Side-chain substitutions in a nanobody against an EthD domain-containing protein

A surface built largely from alanine, valine, leucine and threonine poses a problem of fit: its side chains offer few directional interactions, so a binder must make use of shape, exposed backbone and scattered charges. The site considered here, on an EthD domain-containing protein from Pseudomonadota, was such a surface, spread over helices, loops and a strand.

The target sequence was: MATLIVSYPVSEGATFDRDYYLSRHIPLAQSAWGQFGLQAAEVLFPAAGQQPLAAMVIMRFADQANIDDALASPGTAEVVADVTNFTNLAPVIFRAND

The starting nanobody (VHH) was: EVQLVESGGGLVKPGGSLRLSCAASGFTFRLFAMAWFRQAPGKEREFVSAISPSGDTEYVDSVKGRFTISRDNAKNSLYLQMNSLRAEDTAVYYCAAGVEPPWNDNLYHYWGQGTLVTVSS

Folding the sequences together gives this model.
Amino acid sequence: MATLIVSYPVSEGATFDRDYYLSRHIPLAQSAWGQFGLQAAEVLFPAAGQQPLAAMVIMRFADQANIDDALASPGTAEVVADVTNFTNLAPVIFRAND
Amino acid sequence: EVQLVESGGGLVKPGGSLRLSCAASGFTFRLFAMAWFRQAPGKEREFVSAISPSGDTEYVDSVKGRFTISRDNAKNSLYLQMNSLRAEDTAVYYCAAGVEPPWNDNLYHYWGQGTLVTVSS
Repeated sequence: MATLIVSYPVSEGATFDRDYYLSRHIPLAQSAWGQFGLQAAEVLFPAAGQQPLAAMVIMRFADQANIDDALASPGTAEVVADVTNFTNLAPVIFRAND
Repeated sequence: EVQLVESGGGLVKPGGSLRLSCAASGFTFRLFAMAWFRQAPGKEREFVSAISPSGDTEYVDSVKGRFTISRDNAKNSLYLQMNSLRAEDTAVYYCAAGVEPPWNDNLYHYWGQGTLVTVSS
């Protein structure tokens, strides 16, 4: 099992459209990466108060090779380009084994 | 239409310097990792340097201390300052854009056409 985490660290003046992220961006990512073994996507938003991240998503793949194929695919550029539609923040990618 | 256009290549003597530029258009530059690759005649393309959206840099060992990568997100431009050039630096240099972690060419989605750097006596 391999995990791709995408997080959005807060910076000054941060905006983040949670509804667009859930209803448009996450489905776009699932559509782009489903053929590469994306098994699950879990979105987390901060609880009340100031927090380091505006959002994160935990994406489960079968193995690291599936993540490589997903990130290398043509659809990944479209996923990245969509970021400006919901946030002025820059995503940070973390890859993990479990 | 995505475009990456390299410039600044040329003929230089060993020990000399060149500054490469890459002008980007057609995508949101600040969200992409940017890199320089190079390919000598008859050889495979190799990684030279990369810079993340946040400004973190990586270099292949053979250029550390001699080359400096930088980016200007306001001008959609990537740069490579190349100092203390050697004959083995002779290659076509390519600008590339991709997602993190971006140090292998399989993860770069957009490529320029290249600019030739020749280091010769």

All structures and outcomes came from computational predictions of the interface, not from measurements. Numbering ran sequentially along each chain rather than following an antibody scheme, and CDR1 to CDR3 denote the nanobody's binding loops. Each variant was made from the working design, meaning the best so far, and replaced it only by ranking higher.

Carrying G98→S in CDR3, the binder was predicted to interact with the target more weakly than the starting design did. Neither version could be placed reliably on the target, so no contacts explained the difference. Glycine stayed.

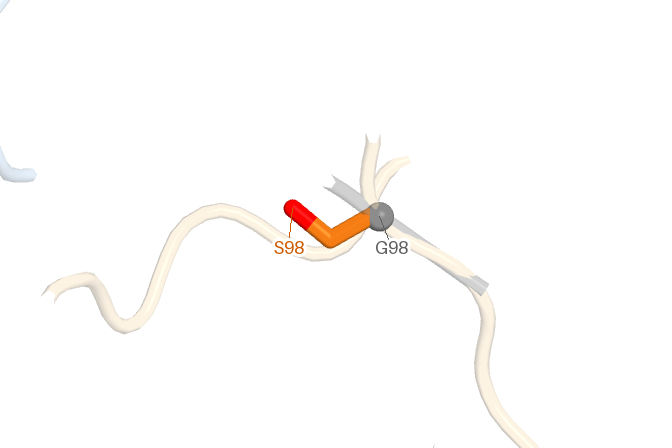
G98→S is shown with the old binder laid onto the new pose, the old side chain in gray and the new in orange; target residues, blue in close-ups, are too distant to appear. Each close-up shows one of several predicted models, with close polar atoms joined by dashes; only those that persist from model to model count as bonds in the text.

As for V99→I/N106→V, both in CDR3, the binder ended up binding worse in the model. Its placement remained uncertain, and neither substitution could be blamed separately. Both were dropped.

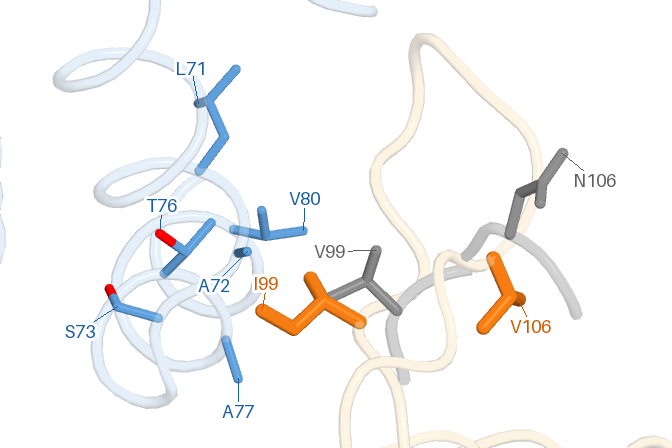
V99→I/N106→V is shown near target L71, A72, T76 and V80, with the old binder laid onto the new pose.

The N106→R variant's predicted engagement with the target intensified. Where there had been no dependable arrangement, the arginine now formed a salt bridge with target D69 and rested against A72. Its positive tip and long stem plausibly suited an acid lying near a small nonpolar residue. This became the working design.

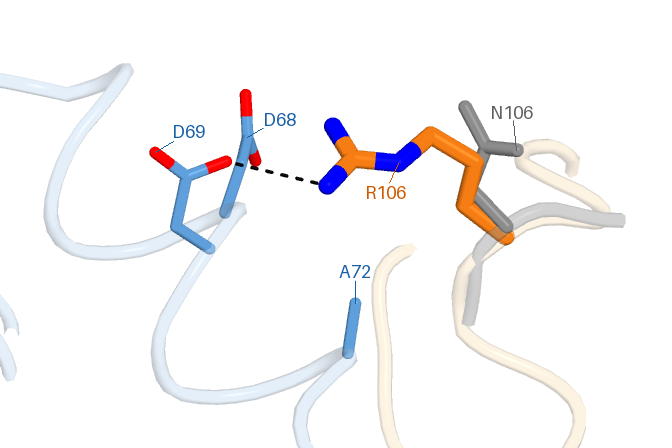
N106→R is shown with target D68, D69 and A72.

With P53→N/P102→S, the modelled interaction was stronger than the working design's. In CDR2, proline had only grazed target A90 and P91, whereas asparagine hydrogen-bonded to the P91 backbone, something proline's ring cannot do. Binder position 102 made no lasting contact before or after, while binder V99 gained contact with target L71, T76 and V80. The hydrogen bond was a plausible contributor, though neither substitution was tested alone. Both were carried forward.

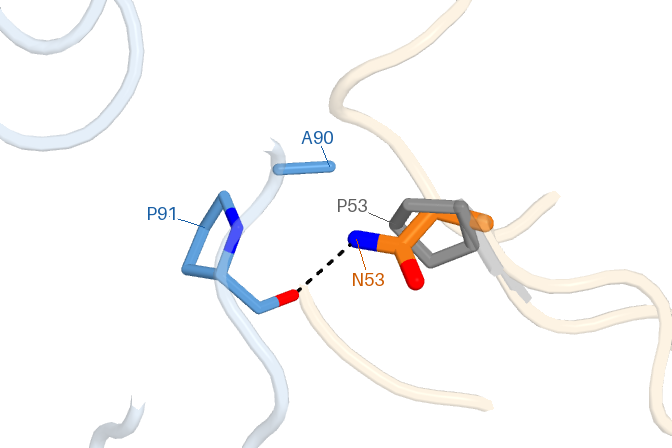
P53→N is shown with target A90 and P91.

V99→M left the binder with poorer predicted binding. Methionine kept valine's contacts with target T76, V80 and I93 but exchanged L71 for W33. Binder E100 picked up target L71, and binder R106 lost target A72. The longer side chain may have disturbed how CDR3 sat, and valine was retained.

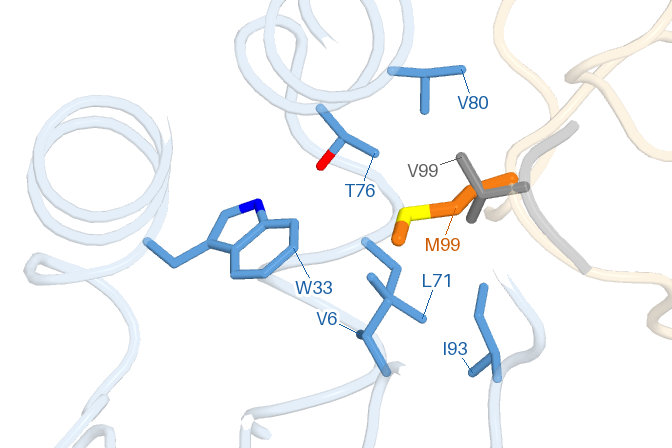
V99→M is shown with target W33, L71, T76, V80 and I93.

The L107→M variant was expected to engage the target more firmly. This CDR3 residue lay against target D68, L71 and A72 both before and after, and binder R106 lost its contact with target A72, so the contacts did not explain the gain. Flexible, unbranched methionine perhaps fitted the same patch more comfortably. It joined the working design.

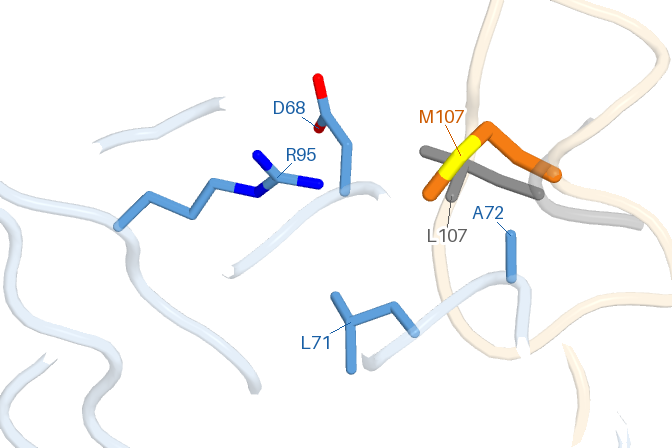
L107→M is shown with target D68, L71, A72 and R95.

Carrying E100→L/H109→P in CDR3, the binder formed a far weaker predicted interaction. Glutamate had made a salt bridge with target R95, while histidine had hydrogen-bonded to the backbone of target L71 and leaned on A72 and T76. Neither new side chain could supply those polar bonds, and the binder no longer had a reliable placement. The pair was discarded, its separate effects unresolved.

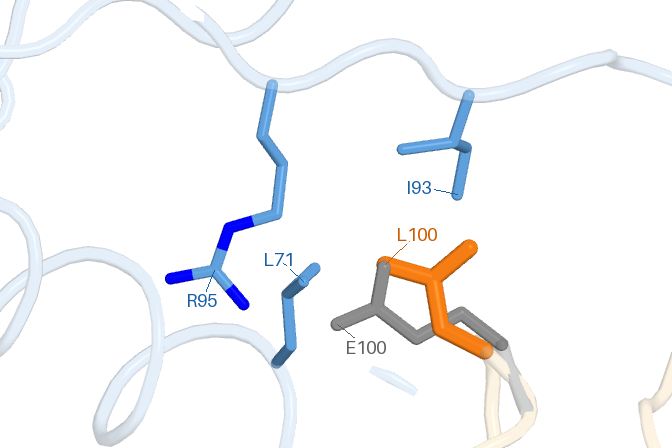
E100→L is shown with target L71, I93 and R95.

As for V99→L/E100→L, computed binding was worse. At binder position 99, leucine extended valine's contact with target T76 to V80 and I93. At position 100, leucine touched target I93 but gave up the salt bridge to R95. The added nonpolar contact apparently did not repay what was lost, and neither substitution was kept.

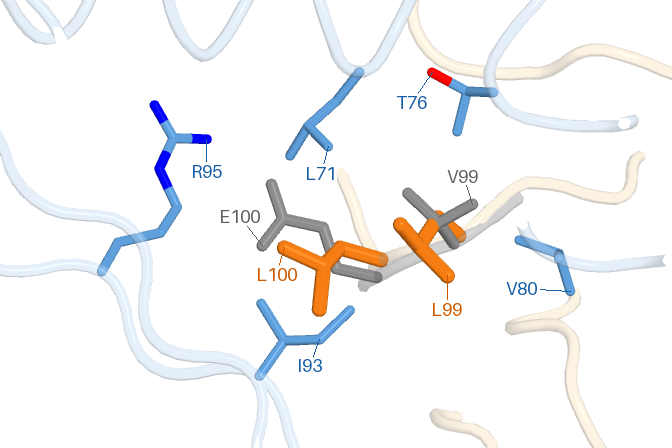
V99→L/E100→L is shown with target T76, V80, I93 and R95.

The L31→W variant's modelled engagement faded sharply. In CDR1, leucine had nestled among target V80, V83 and A90. Tryptophan kept V83 and A90 and reached T84 and P91, but lost V80. The broad ring probably fitted this hydrophobic patch poorly, so leucine stayed.

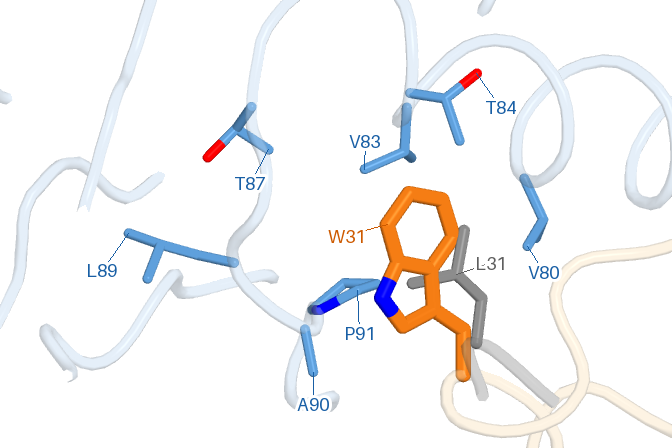
L31→W is shown with target V80, V83, T84, A90 and P91.

With H109→N, the predicted interaction was weaker than the working design's. Asparagine hydrogen-bonded to the target backbone at A72 and S73 instead of L71, and lost histidine's packing against A72 and T76. Binder Y110 gained contact with target A77. The new contacts seemingly could not replace those of the ring, and histidine was retained.

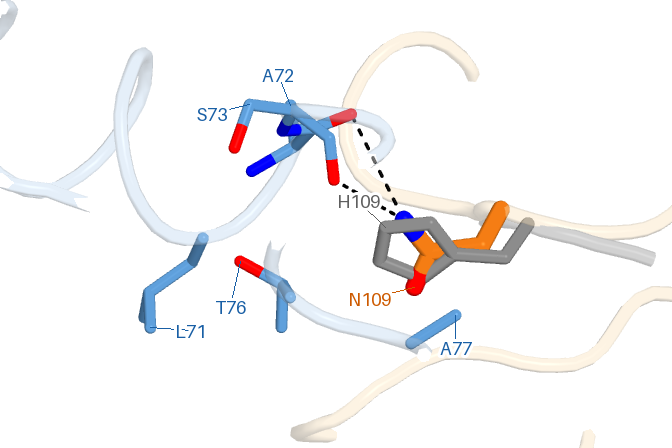
H109→N is shown with target L71, A72, S73 and T76.

After F32→V/H109→S, the binder ended up binding far worse in the model. In CDR1, phenylalanine had pressed against target V80, which valine scarcely reached. Serine merely brushed target A72, losing the L71 hydrogen bond and the T76 contact, although binder E100 gained contact with target L71. Both shortened side chains may have left gaps, but their shares could not be separated. Neither was kept.

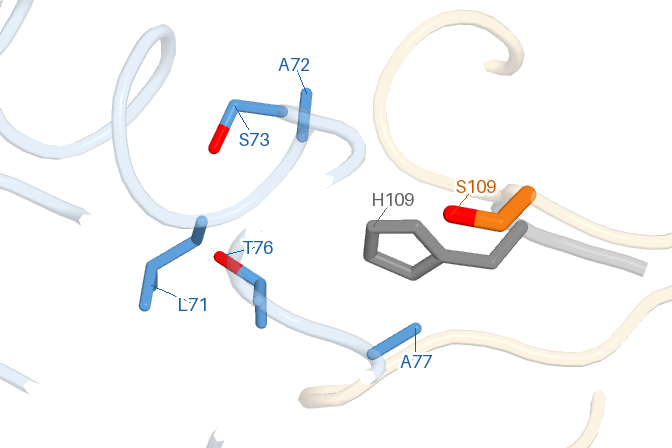
H109→S is shown with target L71, A72 and T76.

The E100→K variant's predicted engagement fell steeply. Lysine lay against target L71, but replaced the salt bridge to target R95 with a positive charge close to that arginine. Binder M107 also lost contact with target D68. This single substitution suggested that charge complementarity mattered here, and glutamate stayed.

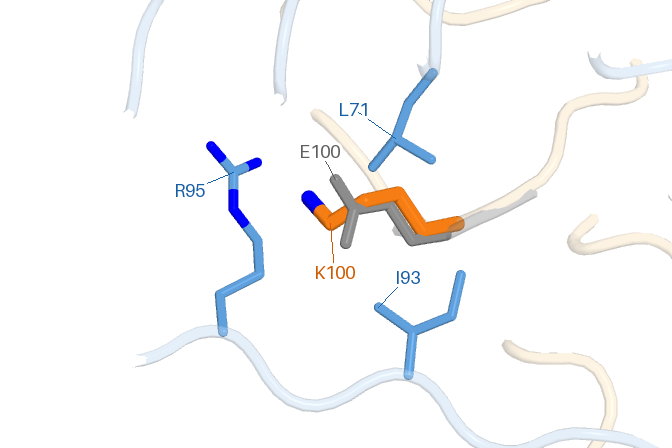
E100→K is shown with target L71, I93 and R95.

Carrying H109→Y, the binder formed a weaker computed interaction. Tyrosine preserved the hydrogen bond to the target L71 backbone and the contacts with A72 and T76, and added packing against L71 and A77. These contacts did not explain the loss, though the larger ring may have been harder to accommodate. The working design was unchanged.

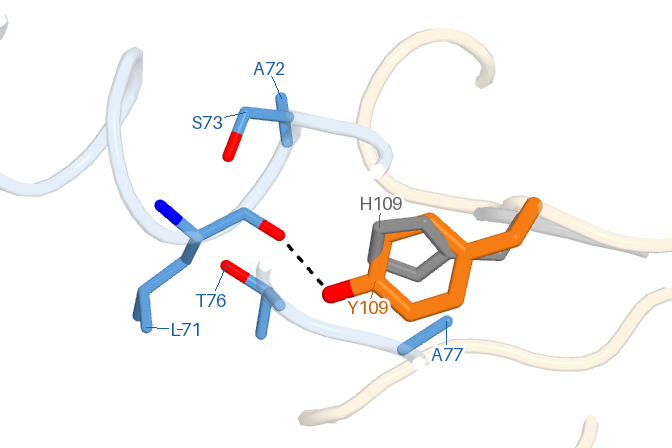
H109→Y is shown with target L71, A72, T76 and A77.

As for F32→L, the binder was predicted to bind about as well as before. Leucine met target V80 just as phenylalanine had, suggesting that this contact needed hydrophobic reach but not necessarily a ring. With no clear gain, leucine was not adopted.

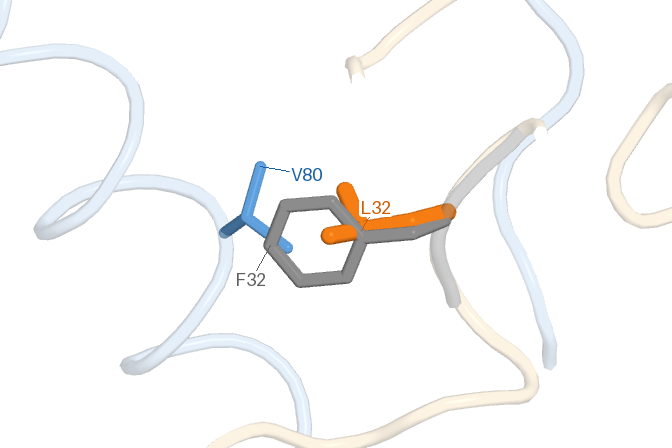
F32→L is shown with target V80.

The T28→V variant's modelled engagement remained steady. In CDR1, both of these similarly shaped side chains rested on target T84, so threonine's hydroxyl appeared to add little. The working design kept threonine.

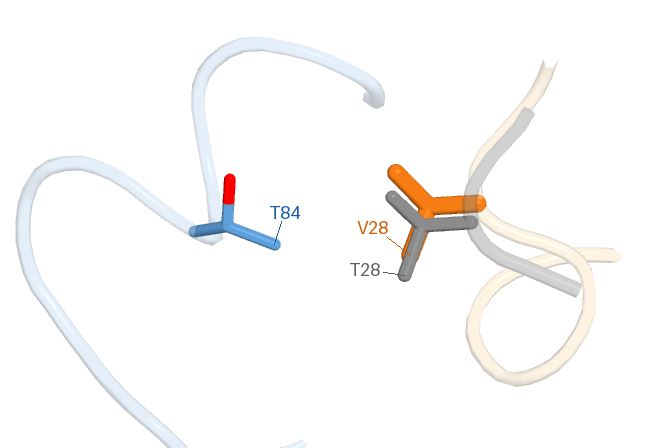
T28→V is shown with target T84.

With F32→W, the predicted interaction was stronger than the working design's. Tryptophan maintained the contact with target V80 and extended to A77, about one helical turn away. Its larger ring probably covered more of this nonpolar helix face. The substitution was carried forward.

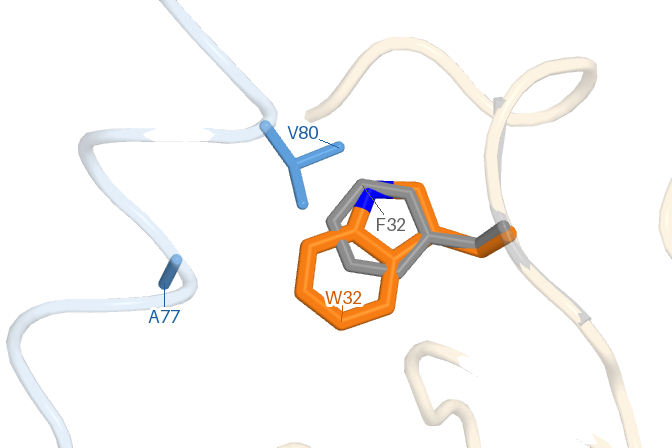
F32→W is shown with target A77 and V80.

H109→D left the binder with worse computed binding. Aspartate only skimmed target L71, A72 and S73, without histidine's backbone hydrogen bond or its packing against A72 and T76. A short carboxylate cannot donate a hydrogen bond and is costly to remove from water, which may explain the result. It was rejected.

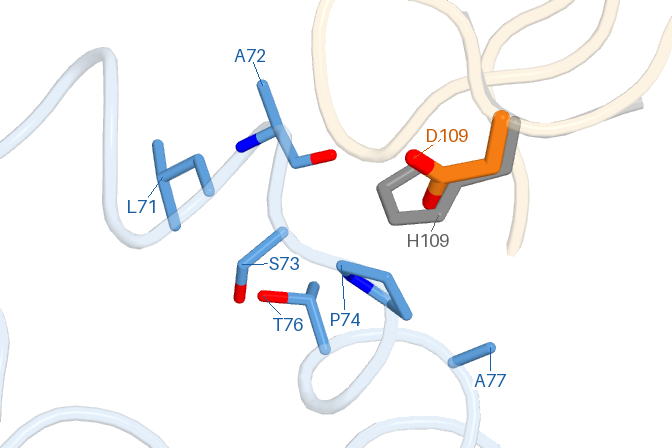
H109→D is shown with target L71, A72, S73 and T76.

The L31→P variant's predicted engagement weakened greatly. Proline still touched target V80 and V83 but traded A90 for T84. Binder R30 gained a hydrogen bond to the target T87 backbone and contact with N88, binder N53 met target A90, and binder M107 lost target A72. These scattered changes suggested that proline's constrained backbone had shifted the binder's seating. Leucine remained.

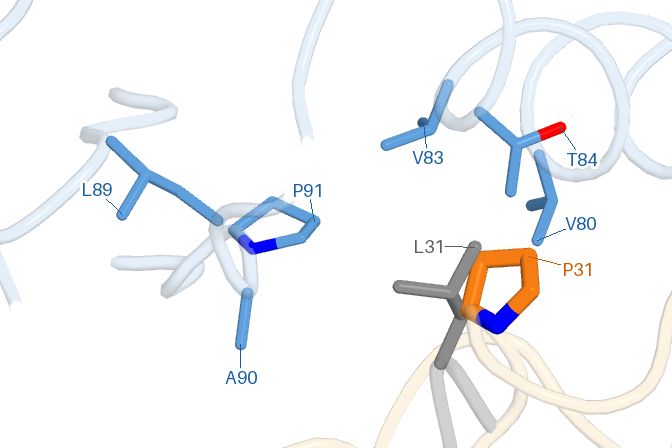
L31→P is shown with target V80, V83, T84 and A90.

Carrying H109→L, the binder formed a predicted interaction that roughly matched the working design's. Leucine lost the hydrogen bond to target L71, kept A72 and exchanged T76 for A77. Nonpolar contact from a medium-sized side chain could apparently compensate for the missing bond. Histidine stayed.

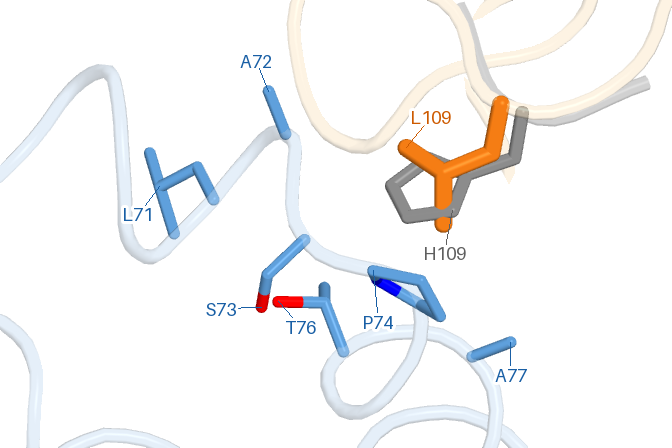
H109→L is shown with target L71, A72, T76 and A77.

The best design overall carried F32→W/P53→N/P102→S/N106→R/L107→M. It ranked far above the start and had a confidently predicted interface.

Its sequence was: EVQLVESGGGLVKPGGSLRLSCAASGFTFRLWAMAWFRQAPGKEREFVSAISNSGDTEYVDSVKGRFTISRDNAKNSLYLQMNSLRAEDTAVYYCAAGVEPSWNDRMYHYWGQGTLVTVSS

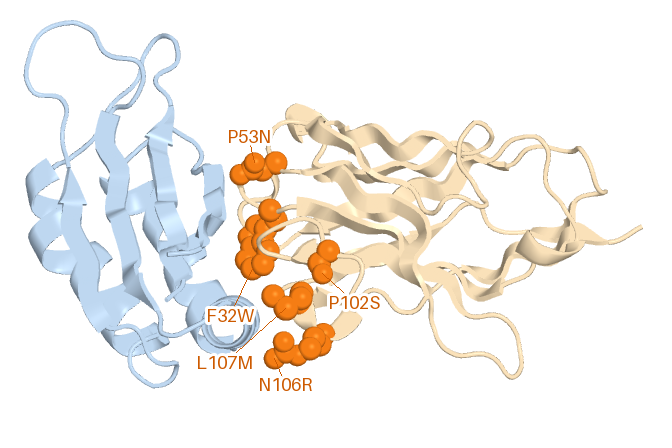
The whole final complex is shown with the target pale blue, the binder pale orange and side chains that differ from the start as orange spheres.

Against this target, the predictions favored fitted hydrophobic contacts supported by complementary charges. In CDR3, that meant an acid at position 100 facing target R95, arginine at 106 facing target D69, and methionine at 107 against target D68, L71 and A72. Binder position 109 did best with medium-sized histidine or leucine beside target A72. In CDR1, the models favored leucine at 31 among target V80, V83 and A90, and tryptophan at 32 across target A77 and V80, while position 28 accepted threonine or valine. Binder R30 and N53 supplied hydrogen bonds to the target backbone at N88 and P91, respectively.

The predictions disfavored a positive charge at binder position 100, tryptophan or proline at 31, and short polar residues or tyrosine at 109. Every variant that enlarged binder V99 also fared worse, although only methionine was tested alone. Extra bulk was thus no general remedy: tryptophan improved predicted binding at position 32 and badly weakened it one residue away.